# Substitutions in a nanobody against an amidotransferase domain

The starting design was a 121-residue nanobody, modelled against a largely helical surface of an Asn/Gln amidotransferase domain-containing protein from a Deltaproteobacteria bacterium. All structures and binding outcomes here were computed, and none was measured experimentally.

Target sequence: MAAWIFEFVADVLEQRTDLDKLEARGTVRLALKEAGLDARTVTGEQMQVMLEKVMPNEIRSRGVDDPDGVCTGIVTALKESDLESSAGEGESPESIFRRLAQG

Starting nanobody: DVQLQESGGGSVQAGGSLTLSCTASGLDFSNFLTGWYRQAPGKERELIATIFLSGYTGYKDSVQGRFIITRDNTGDNTKSTVTLQMNRLKPEDTAVYYCNTFDYDTLKETWGQGTRVTVSS

Modelled complex:
């Protein structure tokens, strides 16, 4: 199955930071794994929650300047793309948020 | 502005193959999400294949295993081509096929003019 949302976010993260391809992909994949999400099936809504709640701290620890701004820019890019057309798949944003809050 | 030139459409019998090409004038695909959409008569346009900067390819289930998207960024990336190889074509694949780019920096989307594919049983 295609990991369209994951690949998109990793692409933008690499393009907008000094992280290389492996670092960008690894950071996103580890964050998804921590939330119990799979890169192959994550939806745009799920990823937006990740970019708002988890990813700023993850990329800050990797030395990225302005981590909140970078993550907000990625959310904007994702919303402007057509990839969110599959947003009806997967767990609801409310359920994802509760799970992330548990840790 | 980016201009996309599509080619390769036409008519083919079921089971046959076609290759679509999309060439970008005056730019490479190195900062773009690139993909193919199709629109069958009376249906909404749908994304069927995309290729990411990493080289990872994504396909809609209905074409998985039959269609192959590839990208060529030869030289200084002043001439770039994205190709859709379509194999084992079915009448249900009849549609107008569009090349699309999405600029990761500006968020601007660009569409080709479309190329018609007709698959007869």

Numbering is sequential along each chain, rather than following an antibody scheme. The nanobody's CDR2 lay along the target helix bearing Trp4, Glu7, Phe8 and Asp11. CDR3 reached from that helix to a second one, carrying target Thr76, Ala77, Glu80 and Ser81. Beyond it, the target's loop residues Asp82 and Leu83 met framework Tyr37 and CDR1 Leu33, respectively. Each new design was made from, and compared with, the best so far, called the incumbent.

## F52W and L107G

In CDR2, Phe52 had packed against target Trp4, Glu7, Phe8, Asp11 and Leu83, while CDR3 Leu107 rested on target Thr76, Ala77 and Glu80. With F52W and L107G, predicted binding weakened. The model could not place the nanobody with confidence. Tryptophan may have crowded its site, and glycine offered no side chain for packing.

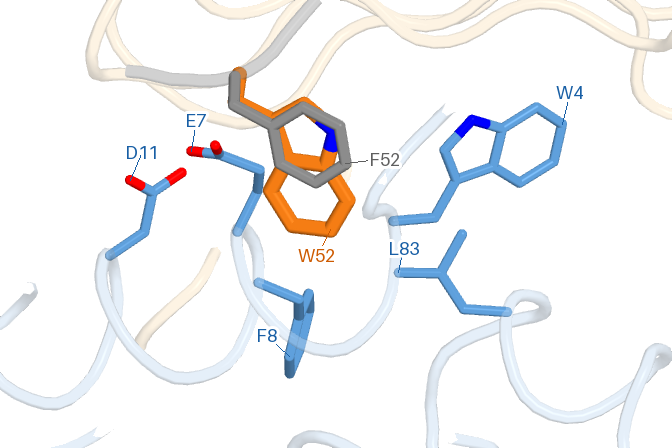
F52W laid onto the earlier pose, with the old side chain gray, the new one orange and target residues, including Trp4, Phe8 and Leu83, blue. These views use one predicted model apiece and draw its polar contacts as dashes; the text goes by what most predictions agree on, which may be fewer bonds.

## L33K and Y56F

Leu33 had touched target Phe8 and Leu83. CDR2 Tyr56 had contacted target Ala2, Ala3 and Glu7, hydrogen bonding to the Ala3 backbone. Modelled in complex, the variant was seemingly a stronger binder, and it became the incumbent.

Lys33 retained only target Phe8, and Phe56 only Glu7. Nanobody Tyr104 gained target Gln15, while Tyr37 left target Asp82. Nanobody Glu109 was also no longer near Asp82, so relief of like-charge repulsion may have helped.

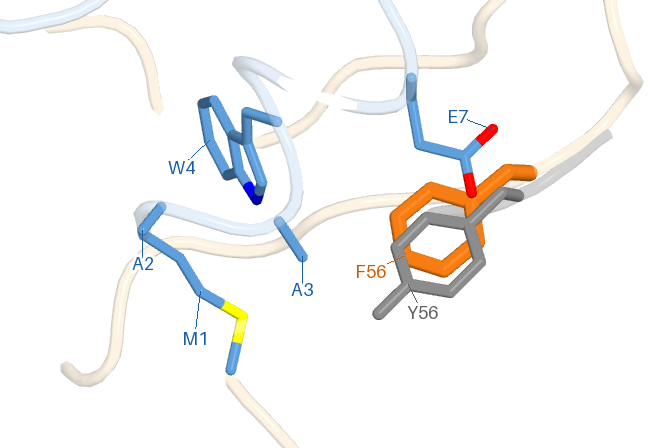
Y56F beside target Ala2, Ala3, Trp4 and Glu7.

## D105N and E109K

In CDR3, Asp105 had only grazed target Arg16, and Glu109 now lacked a persistent partner. The predicted change on making both substitutions was an increase in binding, and both were carried forward.

Asn105 hydrogen bonded through its backbone to target Arg16. Lys109 formed a salt bridge with target Asp82 and a hydrogen bond to the Glu80 backbone, and nanobody Tyr37 recovered Asp82. Shedding two negative charges and adding a positive one plausibly suited this acidic surface.

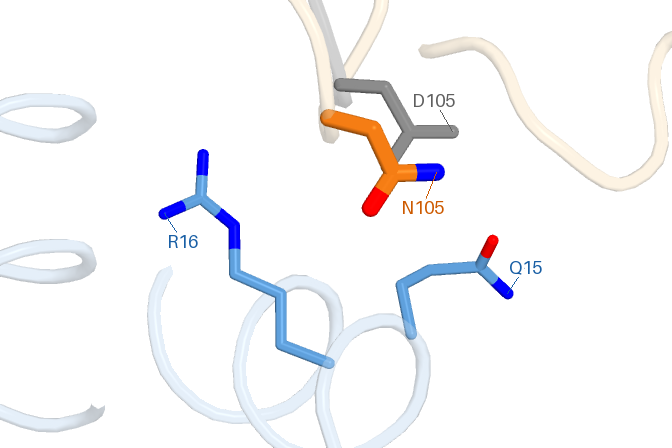
D105N beside target Gln15 and Arg16.

## F52Y and S54Y

The incumbent's Phe52 lay against target Trp4, Glu7, Phe8 and Leu83, and neighbouring Ser54 hydrogen bonded to Glu7. The double substitution was predicted to give a much worse binder. No reliable arrangement emerged. A hydroxyl among hydrophobic neighbours at 52, or a bulky ring at 54, could have disrupted the fit of CDR2.

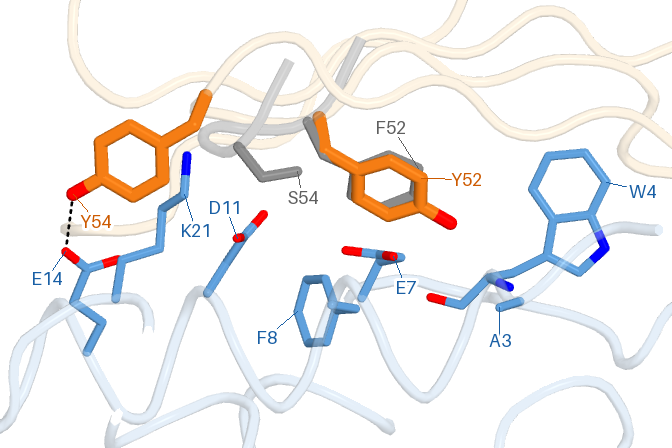
F52Y and S54Y near target Trp4, Glu7, Phe8 and Asp11.

## F102Y and N105G

CDR3 Phe102 had packed between target Phe8 and Glu80, and Asn105 had made its backbone bond to Arg16. Carrying F102Y and N105G, the nanobody was expected to underperform the incumbent.

Tyr102 added target Ala77 and Ser81, with a hydrogen bond to the Ala77 backbone, whereas Gly105 merely brushed Gln15 and Arg16. The new bond may not have repaid the cost of burying a hydroxyl, or glycine may have loosened the loop.

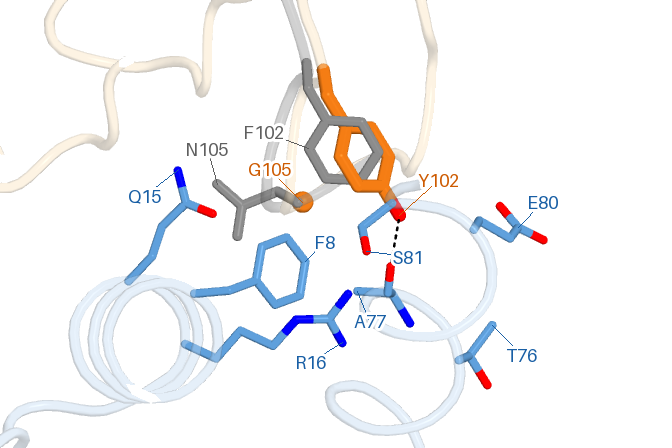
F102Y and N105G with target Phe8, Arg16, Ala77 and Glu80.

## F52Y and N105P

These substitutions altered Phe52, in the patch around target Trp4 and Phe8, and Asn105, beside target Arg16. With both, predicted binding weakened sharply, and the pose became uncertain. Tyrosine at 52 had now accompanied this result with two different partners, although proline, which restricts the backbone and lacks an amide hydrogen, could also have distorted CDR3.

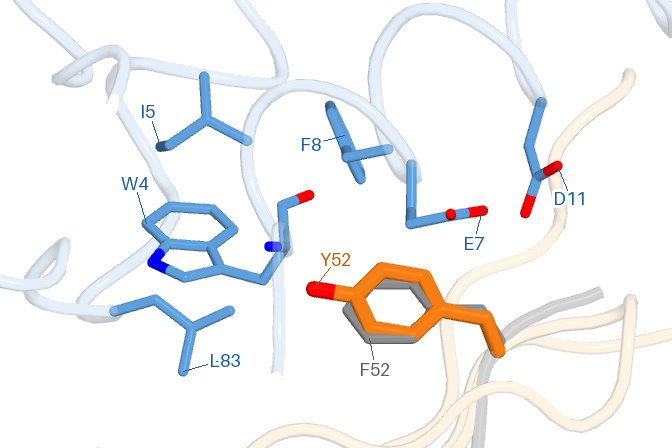
F52Y near target Trp4, Glu7, Phe8 and Leu83.

## F102L and N105T

Phe102 had contacted target Phe8 and Glu80, and the Asn105 backbone had engaged target Arg16. The modelled variant appeared to be a far weaker binder.

Leu102 reached only Phe8. Thr105 preserved the bond to Arg16, but nanobody Tyr104 lost its own. Leucine was probably too small to span the two target helices as the ring had.

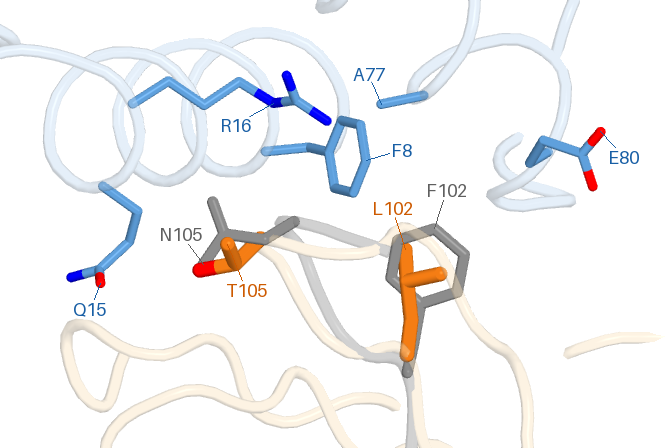
F102L and N105T with target Phe8, Arg16 and Glu80.

## T50M and F102L

CDR2 Thr50 had rested on target Trp4, and Phe102 on target Phe8 and Glu80. The computed effect was a large decrease in binding.

Met50 added target Leu83, but Leu102 again lost Glu80. This repetition strengthened the case for a ring at 102, without isolating either substitution.

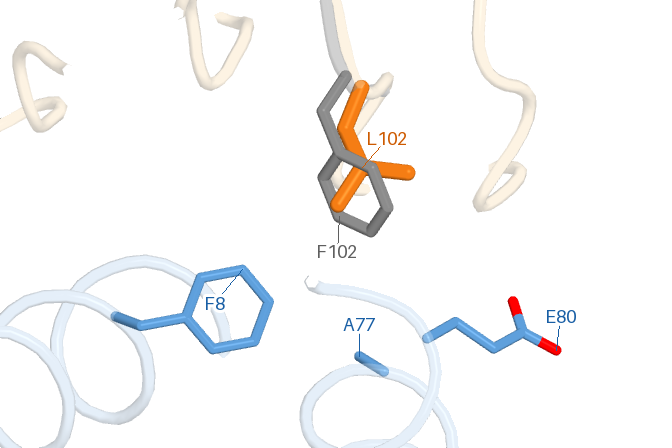
F102L with target Phe8, Ala77 and Glu80.

## S30W and N105E

CDR1 Ser30 had scarcely reached target Gln15, while Asn105 was bonded through its backbone to target Arg16. By prediction, the pair was probably neutral, and the incumbent stood.

Trp30 found no lasting contact, and Glu105 kept the backbone bond without forming a salt bridge. Position 30 seemed peripheral, and the contact at 105 did not require asparagine.

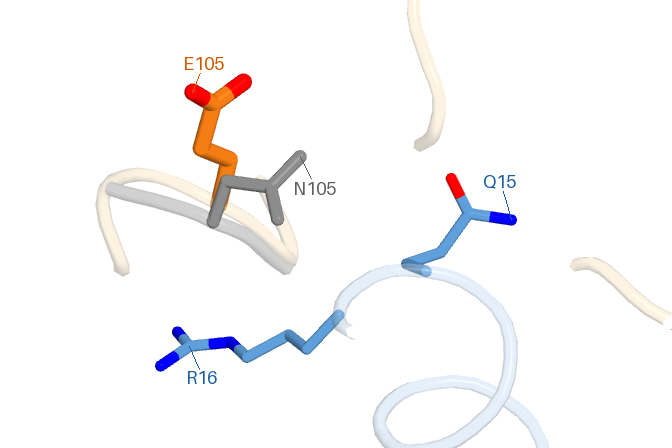
N105E beside target Gln15 and Arg16.

## F52E and Y59R

Phe52 had packed against target Trp4, Glu7, Phe8 and Leu83, whereas CDR2 Tyr59 only skimmed target Met1 and Trp4. With these substitutions, the nanobody was expected to fall far short of the incumbent.

No dependable complex was obtained. Glu52 would have put a charge among hydrophobic groups and near acidic Glu7, a likely penalty, though Arg59 may have contributed.

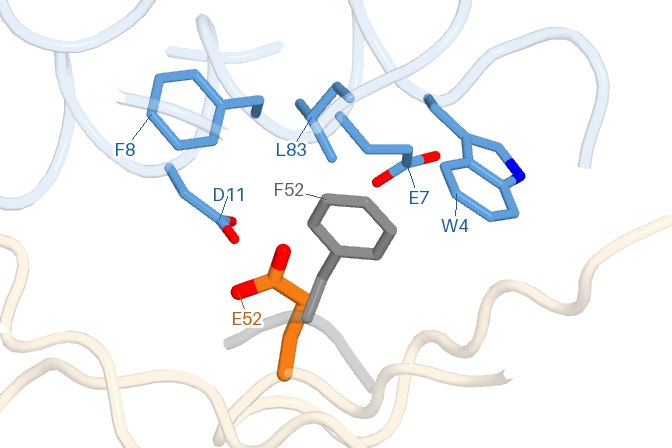
F52E laid onto the earlier pose, near target Trp4, Glu7, Phe8 and Asp11.

## L53R and L107V

CDR2 Leu53 had packed on target Asp11 and Gln15, with a backbone hydrogen bond to Asp11. Leu107 had covered target Thr76, Ala77 and Glu80. With L53R and L107V, predicted binding improved greatly, and this design became the incumbent.

Arg53 kept leucine's contacts and added salt bridges to target Asp11 and Glu14, while Val107 retained its predecessor's partners. Nearby, nanobody Ser54 shifted from target Glu7 to Asp11, Phe56 replaced Phe52 against target Trp4, and Lys33 bonded to the target's Ser81 backbone. Charge pairing was the most evident explanation, although valine may also have fitted better.

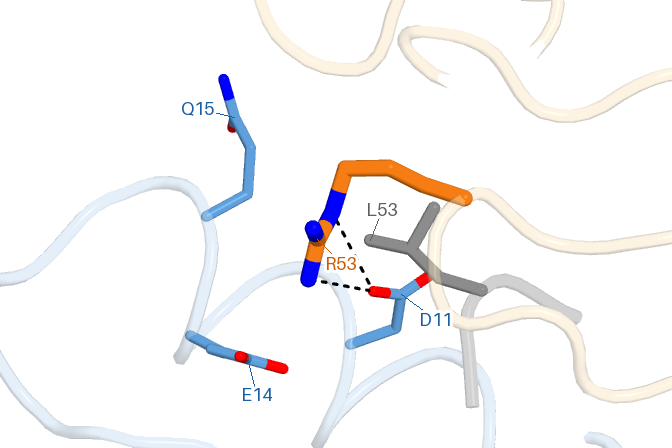
L53R with target Asp11, Glu14 and Gln15.

## G58I and K109Y

CDR2 Gly58 had made only marginal contact with target Trp4, while Lys109 engaged target Asp82 and the Glu80 backbone. In the model, the variant seemed a much weaker binder.

Its position on the target was unresolved. Tyrosine could not supply the salt bridge, and isoleucine may have needed more room than glycine had left beside Trp4.

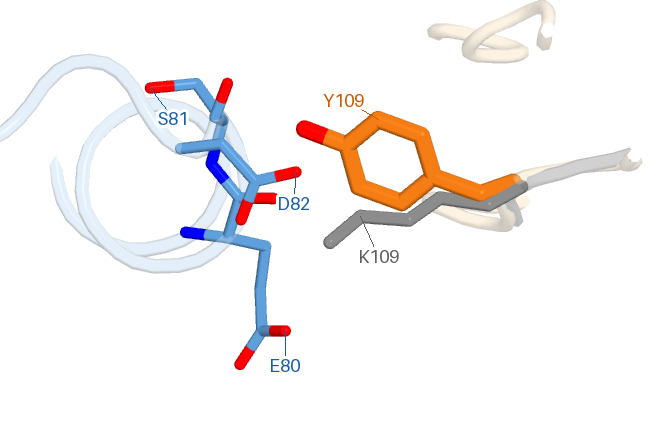
K109Y laid onto the earlier pose, beside target Glu80, Ser81 and Asp82.

## R53S and K109Q

Arg53 had formed salt bridges with target Asp11 and Glu14, and Lys109 with target Asp82. The predicted change was a steep decrease in binding.

Ser53 still hydrogen bonded to Asp11, and Gln109 to the target's Glu80 backbone, but the salt bridges were gone, as was packing at 53. Neutral hydrogen bonds apparently could not replace the positive charges, though the separate costs remained unknown.

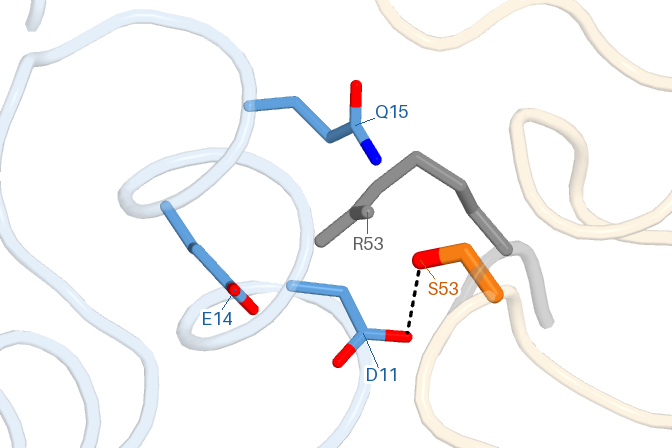
R53S with target Asp11, Glu14 and Gln15.

## Y104L and V107L

CDR3 Tyr104 had packed against target Phe8, Asp11, Val12 and Gln15, hydrogen bonding to Asp11 and, through its backbone, to Arg16. Val107 had touched target Thr76, Ala77 and Glu80. The prediction pointed to a far worse binder.

Leu104 lost Gln15 and the Asp11 hydrogen bond, and Leu107 lost Glu80. Leucine had served at 107 in earlier incumbents, which cast suspicion on the loss of tyrosine, but reversing L107V could also have been costly.

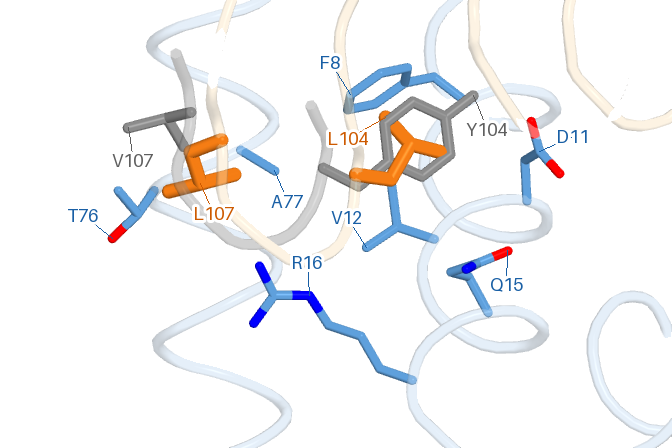
Y104L and V107L with target Phe8, Asp11, Val12, Thr76 and Ala77.

## G58E and Y104V

Gly58 had lain at the edge of target Trp4, and Tyr104 had stretched from target Phe8 to Arg16. Once both were replaced, the nanobody was expected to trail the incumbent by a wide margin.

The model settled on no trustworthy pose. Valine lacked tyrosine's reach and hydroxyl, while glutamate added bulk and negative charge near an acidic helix. Either might have been responsible.

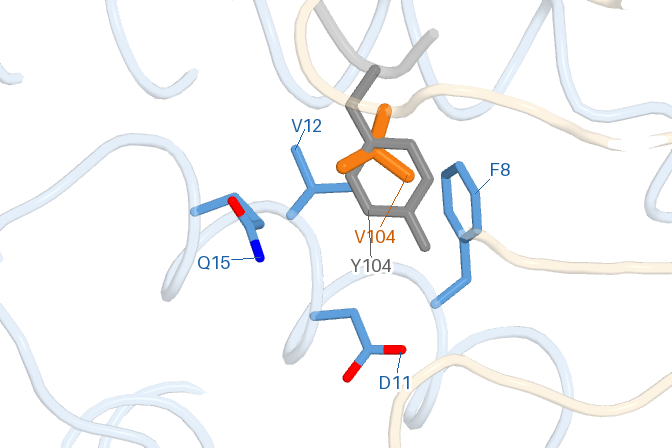
Y104V with target Phe8, Asp11, Val12 and Gln15.

## K33F and V107Y

Lys33 had packed on target Phe8 and Leu83 and bonded to the Ser81 backbone. Val107 had sat against target Thr76, Ala77 and Glu80. With K33F and V107Y, predicted binding weakened greatly.

Phe33 kept only Leu83, and nanobody Tyr37 lost its hydrogen bond to target Asp82. Tyr107 retained valine's partners, so its contacts explained little. Losing polar interactions around the target's loop was a plausible cause.

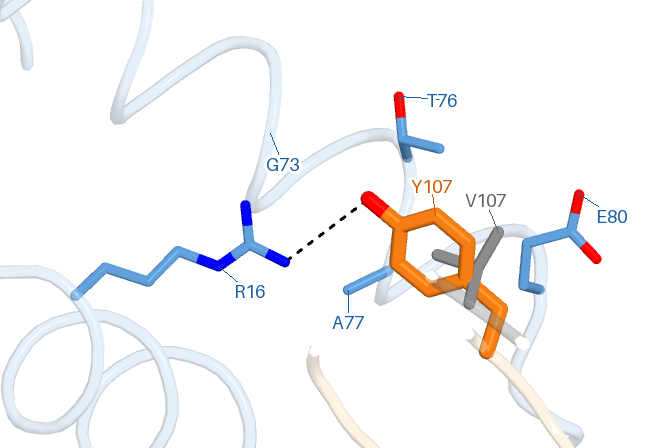
V107Y with target Thr76, Ala77 and Glu80.

## F56Y and F102W

Phe56 had contacted target Trp4 and Glu7, and Phe102 now lay against target Phe8, Ala77, Glu80 and Ser81. The modelled variant was seemingly a much weaker binder.

Tyr56 kept the same partners. Trp102 bonded to the Glu80 backbone but lost packing on Glu80 and Ser81. Nanobody Tyr104 also left target Phe8, and Val107 left Thr76, suggesting that the larger ring displaced its CDR3 neighbours, although F56Y could have shared the cost.

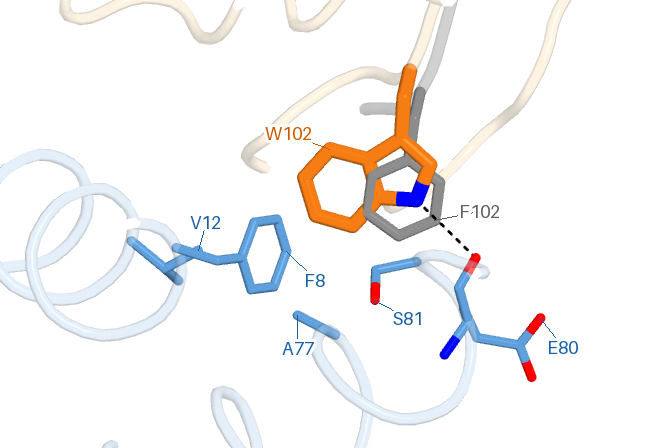
F102W with target Phe8, Ala77, Glu80 and Ser81.

## What this target wants from a binder

The best design overall carried L33K, L53R, Y56F, D105N, L107V and E109K. It had a confidently modelled interface and was predicted to bind far better than the starting nanobody.

Its sequence: DVQLQESGGGSVQAGGSLTLSCTASGLDFSNFKTGWYRQAPGKERELIATIFRSGFTGYKDSVQGRFIITRDNTGDNTKSTVTLQMNRLKPEDTAVYYCNTFDYNTVKKTWGQGTRVTVSS

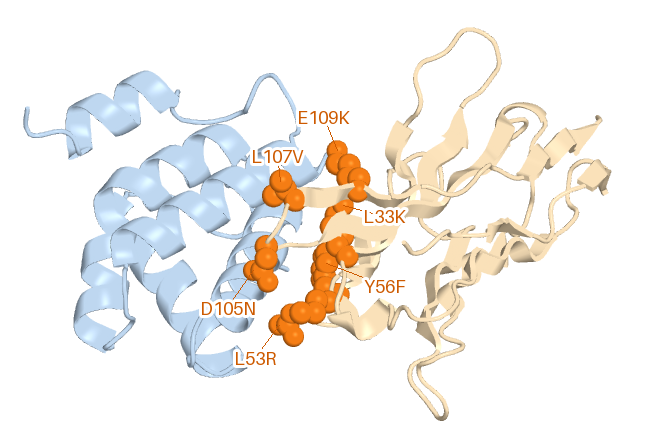
The whole final complex, with the target pale blue, the nanobody pale orange and side chains that differ from the start as orange spheres.

Because substitutions came in pairs, preferences at single positions remained inferences. The predictions favored an aromatic core around target Phe8: phenylalanine at nanobody positions 52 and 102, and tyrosine at 104, whose hydroxyl could engage target Asp11. Around this core they favored positive charge, with Arg53 facing target Asp11 and Glu14, Lys109 joining Tyr37 at target Asp82, and Lys33 reaching the target's Ser81 backbone. Compact, hydrophobic Val107 suited the helix at target Thr76 and Ala77, and Phe56 covered target Trp4 and Glu7. Position 30 appeared permissive, and 105 accepted glutamate as well as asparagine.

The predictions argued against replacing the core aromatics, even with other rings at 52 and 102, and against removing the positive charges. They also disfavored designs with larger residues at 58, a bulky ring at 54 or 107, glycine at 107, or glycine, proline or threonine at 105.